# Substitutions in a minibinder against a Paracoccus DUF1217 protein

The starting design was a 77-residue helical minibinder that rested its first two helices against a DUF1217 domain-containing protein from Paracoccus.

Target: MQQSPLDAPKVQTILSLYEERSFEKNIGERYPEIELALNAQRELPQIAAMDVSENAKWYQILGSKSLRQIFEKAYGLGSSFSTLPIDRQLSEIKLKAEINSGSDTVGQFMQPEPLESLLQRYLLRNQISTTSTNLRFSTALTLLKS

Starting design: MSLDELFDRLYPISKDPNEQEVLSKIIYIILQEYELAKDPESRERALDEAKKAIYRKVKDEEVARKAINLVREYLSQ

A model of the two together, with the target as the first chain:
């Protein structure tokens, strides 16, 4: 049986979903670095929890352009990092992980604190513009903590 | 198929952690070379080299065949 088209609770619900979806779309279109960080917030714990070697997890991260960009920025690996021999790339990212995050493992990113610290470092080092930077950073922190 | 799906399907092909690591390394090398390749011929050569590397490094022929087929599926999308 159809409900009345004038049912206010259903109309209000539809408008609320539209507004929520519009906000998320707008963030991703204007602030791609925030979208990358939100994706990493979901993906890194999944990779970290896999029952494979830590080196395999690092190779999976490096094979993902988006996840590699997170670590390149957060760890200051430089624009020539991906041109290093593969074994050097692995040893360099593991060294930076130990120095910057406390462990040379991907497994540490199952924990909220190392993950949040990594993503905060990424966002800060992405060098967002002055006035927009403060808004973007605050928005990113709110989204990561929710 | 996403990259996450690629690795989710790759790891179960072998339960040997050393084989999983070798396959992951080879996959990353292939993806990097595909990213740098400037033409389809260079991409085809990267796939051929990947096939050779997998058969050289993976003892179980069934595992190697499954890994090669999975990579081919990912790159052809």
């Amino acid at each position: 049986m159809q409900q009345s088209p004038l049912d206010a609770p259903k109309v209000q619900t539809i408008l609320s979903l539209y507004e929520e979806r519009s906000f998320e779309k707008n963030i991703g279109e204007r602030y791609p670095e925030i979208e990358l960080a939100l994706n990493a917030q979901r993906e890194l714990p999944q990779i970290a929890a896999m029952d494979v070697s830590e080196n395999a997890k690092w190779y999976q991260i490096l094979g993902s352009k988006s996840l590699r960009q997170i670590f390149e920025k957060a760890y200051g690996l430089g624009s020539s990092f991906s041109t290093l021999p593969i074994d050097r790339q692995l040893s360099e990212i593991k060294l930076k992980a130990e120095i910057n995050s406390g462990s040379d493992t991907v497994g540490q990113f199952m924990q909220p604190e190392p993950l949040e610290s990594l993503l905060q470092r990424y966002l800060l080092r992405n060098q967002i513009s002055t006035t927009s930077t403060n808004l973007r950073f605050s928005t990113a922190l709110t989204l990561l903590k929710s | 198929m996403s990259l996450d799906e690629l690795f989710d399907r790759l790891y179960p092909i072998s339960k040997d952690p050393n084989e999983q690591e070798v396959l992951s390394k080879i996959i990353y090398i292939i993806l990097q070379e595909y990213e740098l390749a400037k033409d389809p011929e260079s991409r085809e050569r990267a796939l051929d080299e990947a096939k050779k590397a997998i058969y050289r490094k993976v003892k179980d022929e069934e595992v190697a065949r499954k890994a090669i087929n999975l990579v081919r599926e990912y790159l052809s999308q």

Binder helix 1 lay along target M50, V52, A56, Q60, G63 and S64, while helix 2 stretched from target S53 past Y59 and I86 to R68. All structures and effects on binding were computed, not measured. Each round compared one binder substitution with the incumbent, the best design up to that point.

## Round 1: S24Q

S24Q enlarged a helix 2 serine that sat against target A56 and Y59. The modelled interface deteriorated sharply, and no reliable pose emerged. Glutamine was probably too long for this close approach between the chains.

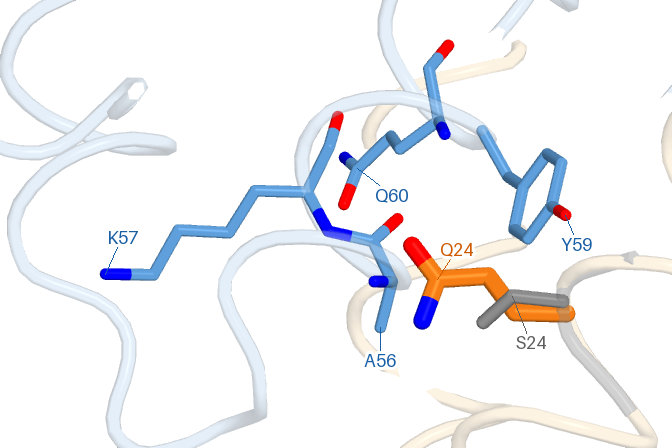
S24Q overlaid on the incumbent's pose near target A56, Y59 and Q60, with the old side chain gray, the new one orange and target residues blue. These views use one predicted model apiece and draw its polar contacts as dashes; the text goes by what most predictions agree on, which may be fewer bonds.

## Round 2: Y11S

In helix 1, Y11 covered target M50, V52 and A56 and hydrogen-bonded to Q60 and the A56 backbone. Y11S was predicted to destabilize the complex severely, leaving the binder's placement uncertain. Serine presumably could neither cover the nonpolar patch nor reach the polar partners.

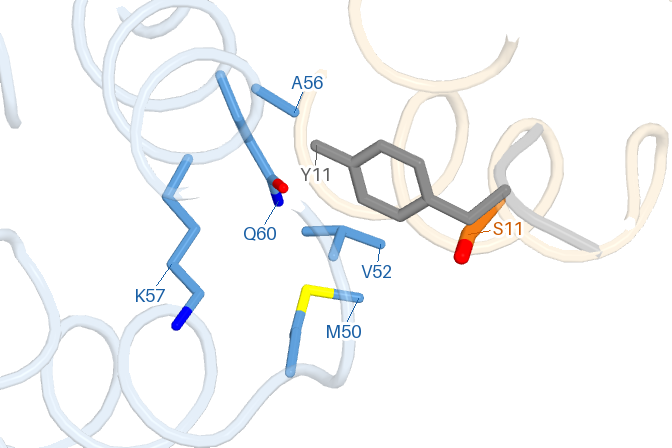
Y11S superimposed on the incumbent's pose beside target M50, V52, A56 and Q60.

## Round 3: Q32R

Q32R replaced a helix 2 glutamine that hydrogen-bonded to the backbone of target S82. The modelled interface improved greatly, and this variant became the incumbent. Arginine bonded to the backbones of both S82 and L84 and lay against target I86. Its length and multiple hydrogen-bond donors likely suited the exposed carbonyls there.

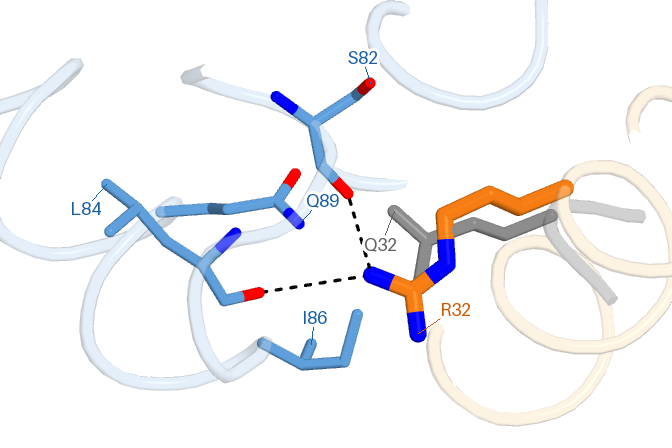
Q32R with target S82, L84, I86 and Q89.

## Round 4: F7M

The ring of F7, in helix 1, leaned on target Q60. With F7M, the modelled interface deteriorated markedly and the docking became unreliable. A flexible methionine may have been a poor substitute for a flat, rigid surface.

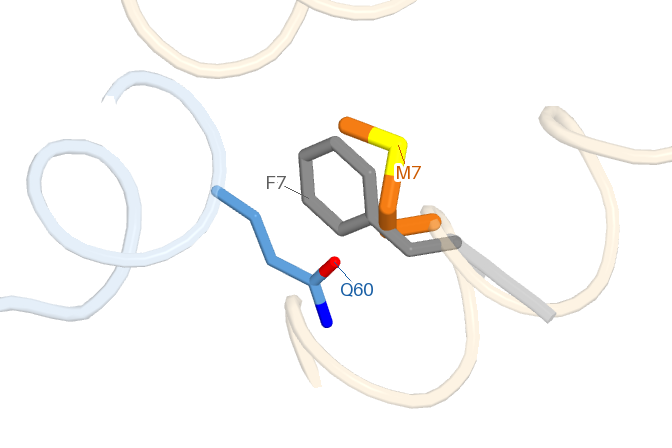
F7M laid onto the incumbent's pose next to target Q60.

## Round 5: E35M

E35M removed the charge from a helix 2 residue that formed a salt bridge with target R68. It was predicted to destabilize the complex strongly, and no dependable pose was found. Methionine could not pair with arginine, which plausibly accounted for the loss.

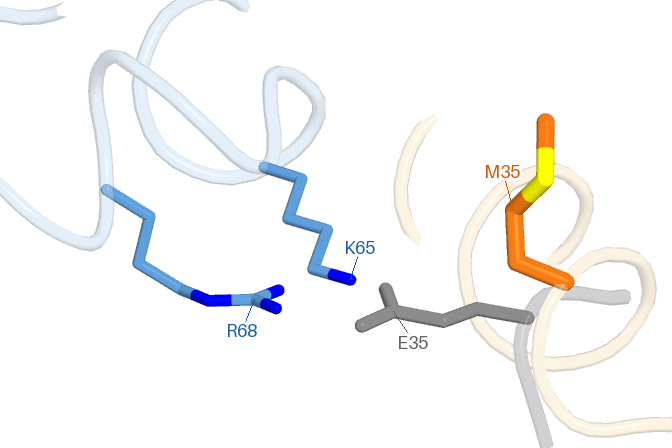
E35M with target K65 and R68.

## Round 6: S24A

S24A took the hydroxyl off the serine facing target A56 and Y59. The modelled interface was essentially unchanged, and the incumbent kept its serine. Alanine preserved both contacts, while elsewhere binder E35 gained a salt bridge to target K65. Together with S24Q, this suggested that small size mattered more than the hydroxyl.

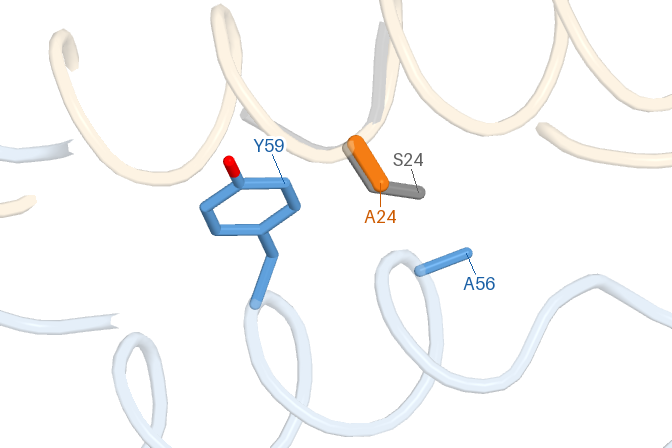
S24A against target A56 and Y59.

## Round 7: L47F

Binder L47, in helix 3, had no persistent contact with the target. L47F caused a large deterioration in the modelled interface. Phenylalanine made no persistent contact either, so the contacts did not explain the result, although the ring may have disturbed the binder's own packing.

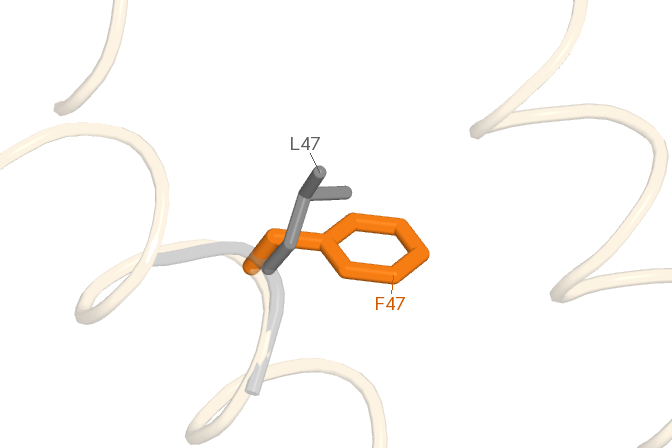
L47F, with no target residue close enough to be drawn.

## Round 8: Q20E

Q20E placed a negative charge on a helix 2 residue that only grazed target D51, V52 and A56. A large destabilization of the complex was predicted, with no well-defined pose. Repulsion from D51 was a possible cause.

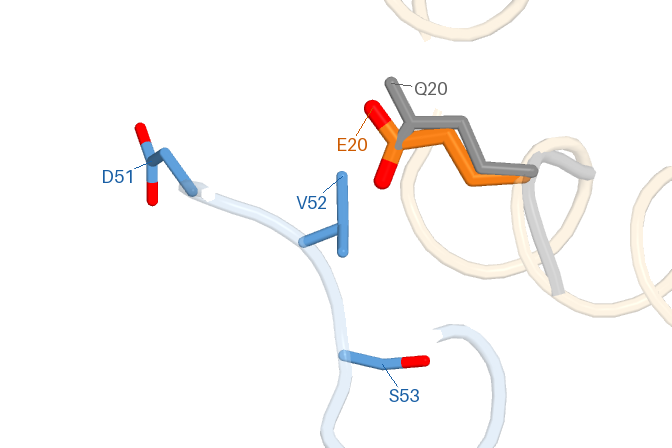
Q20E near target D51, V52 and S53.

## Round 9: E21D

E21, in helix 2, hydrogen-bonded to target S53 and N55 and rested against the latter. E21D shortened it by one carbon, and the modelled interface deteriorated severely. The binder could not be placed with confidence, perhaps because aspartate fell short of those partners.

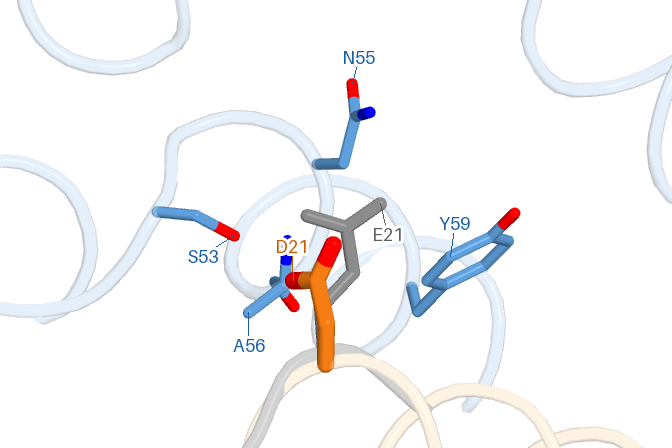
E21D overlaid on the incumbent's pose by target S53, N55 and Y59.

## Round 10: L3Q

L3Q put a polar side chain where a helix 1 leucine lay on target G63 and S64. The change was predicted to destabilize the complex greatly. Glutamine hydrogen-bonded to the backbones of both residues, but these bonds apparently did not compensate for leucine's nonpolar fit.

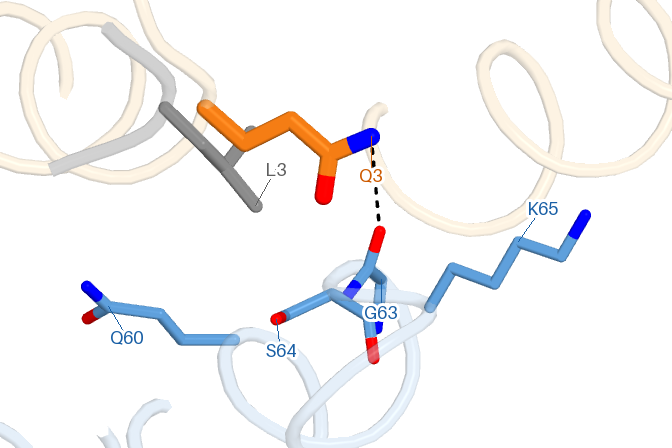
L3Q with target Q60, G63, S64 and K65.

## Round 11: Y28K

From helix 2, Y28 touched target Y59, L62, G63, I86 and Q89, and also hydrogen-bonded to Q89. Under Y28K the modelled interface deteriorated badly and yielded no trustworthy pose. Lysine probably filled this largely hydrophobic site poorly while bringing a charge into it.

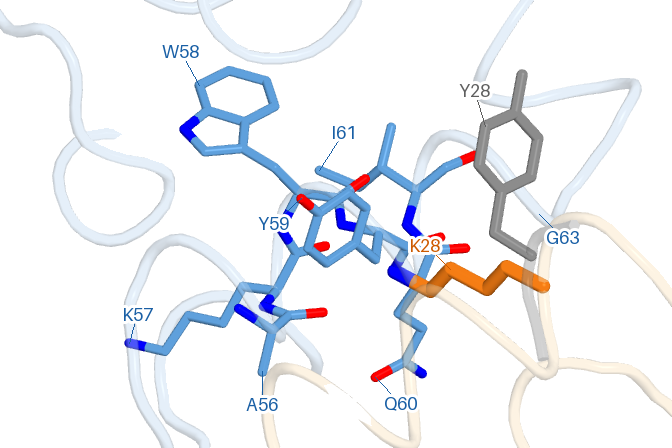
Y28K superimposed on the incumbent's pose along target Y59, Q60 and G63.

## Round 12: E21Q

E21Q kept the length of the glutamate bonded to target S53 and N55 but neutralized it. Strong destabilization of the complex was predicted, and the pose was unresolved. Read alongside E21D, this implied that the site needed both glutamate's reach and its carboxylate.

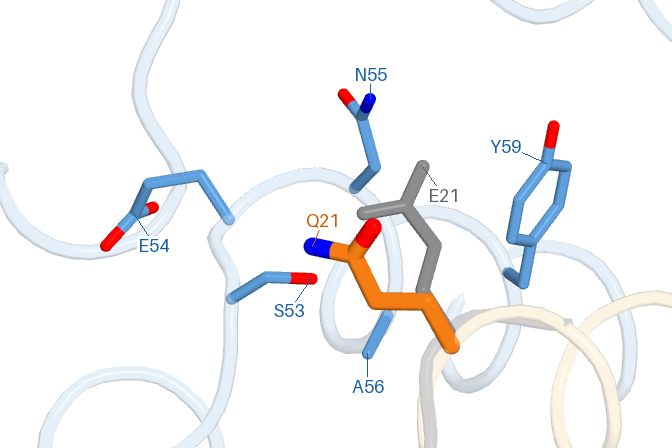
E21Q laid onto the incumbent's pose near target S53, N55 and Y59.

## Round 13: L3F

L3F exchanged the leucine on target G63 and S64 for an aromatic residue. The modelled interface deteriorated steeply, without a convincing docking arrangement. Since glutamine had also fared poorly, the position seemed to require leucine's shape as well as its hydrophobicity.

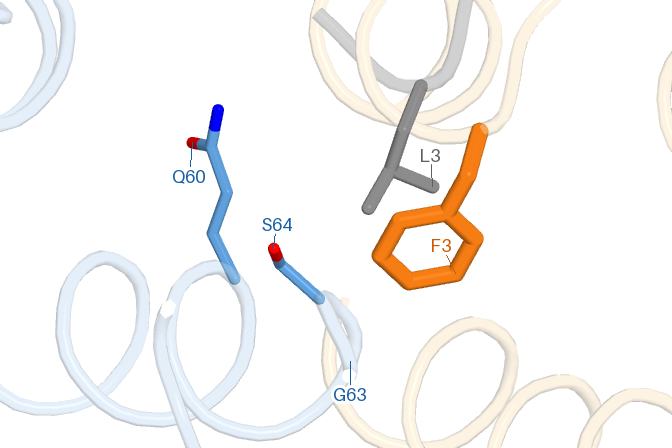
L3F overlaid on the incumbent's pose beside target Q60, G63 and S64.

## Round 14: D4L

D4, in helix 1, held a negative charge close to that of target E43. D4L was predicted to stabilize the complex and joined Q32R in the incumbent. Leucine settled against target Q46, although binder Y28 lost its contact with target Y59. The gain may have come from relieved repulsion, new packing or both.

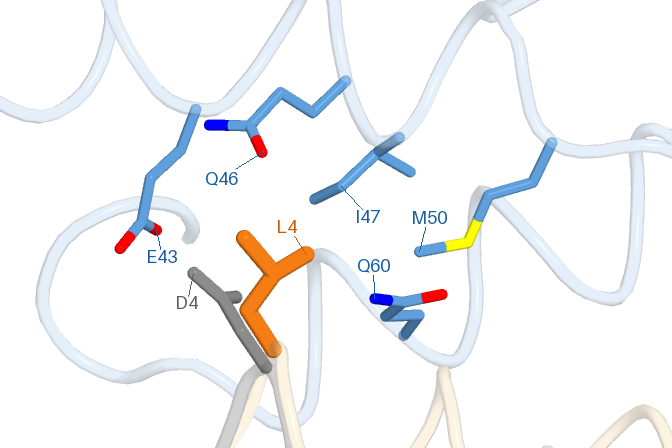
D4L among target E43, Q46, I47 and M50.

## Round 15: Y11L

Y11L substituted an aliphatic side chain for the tyrosine spanning target M50, V52, A56 and Q60. The modelled interface deteriorated substantially. Leucine touched only V52 and made neither hydrogen bond, and binder E21 lost a contact it had by then made with target Y59. With Y11S, this suggested that neither a hydroxyl nor hydrophobicity alone could replace tyrosine.

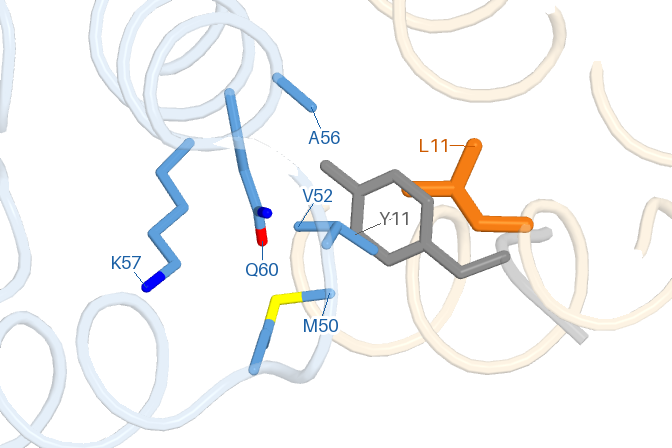
Y11L with target M50, V52, A56 and Q60.

## Round 16: K25I

K25, in helix 2, lay across target Y59 and I86 and formed a salt bridge with D87. K25I was predicted to destabilize the complex heavily, and no reliable pose was obtained. The shorter, branched isoleucine could not supply the charge pair and probably packed differently.

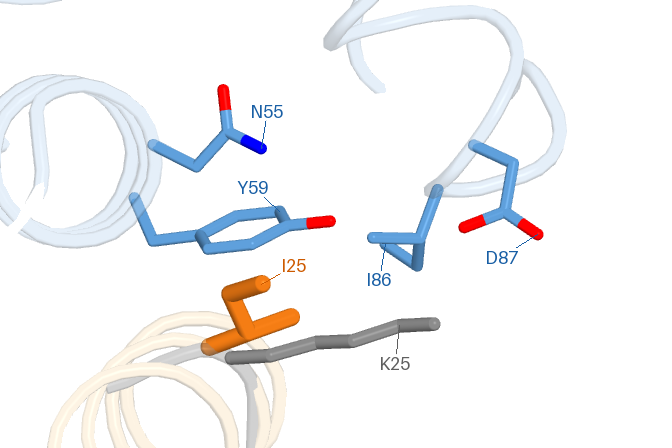
K25I superimposed on the incumbent's pose near target Y59, I86 and D87.

## The design carrying D4L and Q32R

The best design overall combined D4L and Q32R. Its modelled interface was confidently predicted and greatly improved over the starting one.

Final design: MSLLELFDRLYPISKDPNEQEVLSKIIYIILREYELAKDPESRERALDEAKKAIYRKVKDEEVARKAINLVREYLSQ

In this model, binder R32 packed against target S82 and bonded to its backbone, but the L84 and I86 contacts of round 3 were absent. Binder E35 paired with both target K65 and R68, and binder S24 hydrogen-bonded to the backbones of target A56 and Q60.

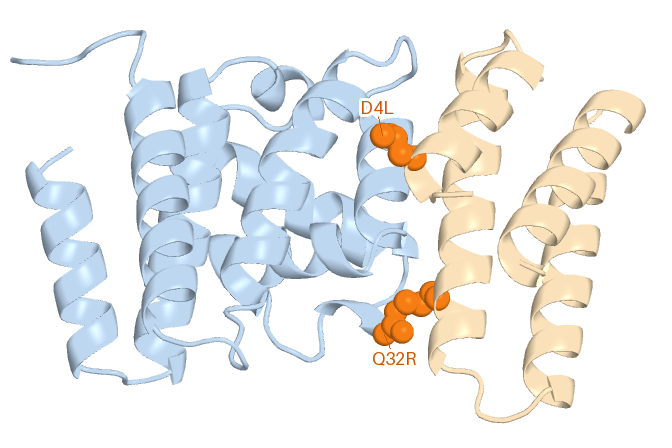
The final complex, with the target pale blue, the binder pale orange and the side chains that differ from the start as orange spheres.

## What the predictions favored

The predictions favored an aromatic center: binder Y11 over target M50, V52 and A56, F7 against Q60, and Y28 among L62, G63, I86 and Q89. They also favored leucine at binder position 3 beside target S64, leucine at position 4 beside Q46, and serine or alanine at position 24 facing A56. Binder I29 and L31 added nonpolar contacts but were not varied.

Around this center, the models preferred long, charged side chains: binder E21 for target S53 and N55, K25 for D87, R32 for the S82 backbone, and E35 for K65 and R68.

The predictions argued against acidic residues near target E43 or D51, bulk at binder position 24, polar or aromatic replacements for L3, and loss of the aromatic rings or salt bridges. Even conservative changes at E21 were disfavored, as was phenylalanine at binder position 47, away from the interface.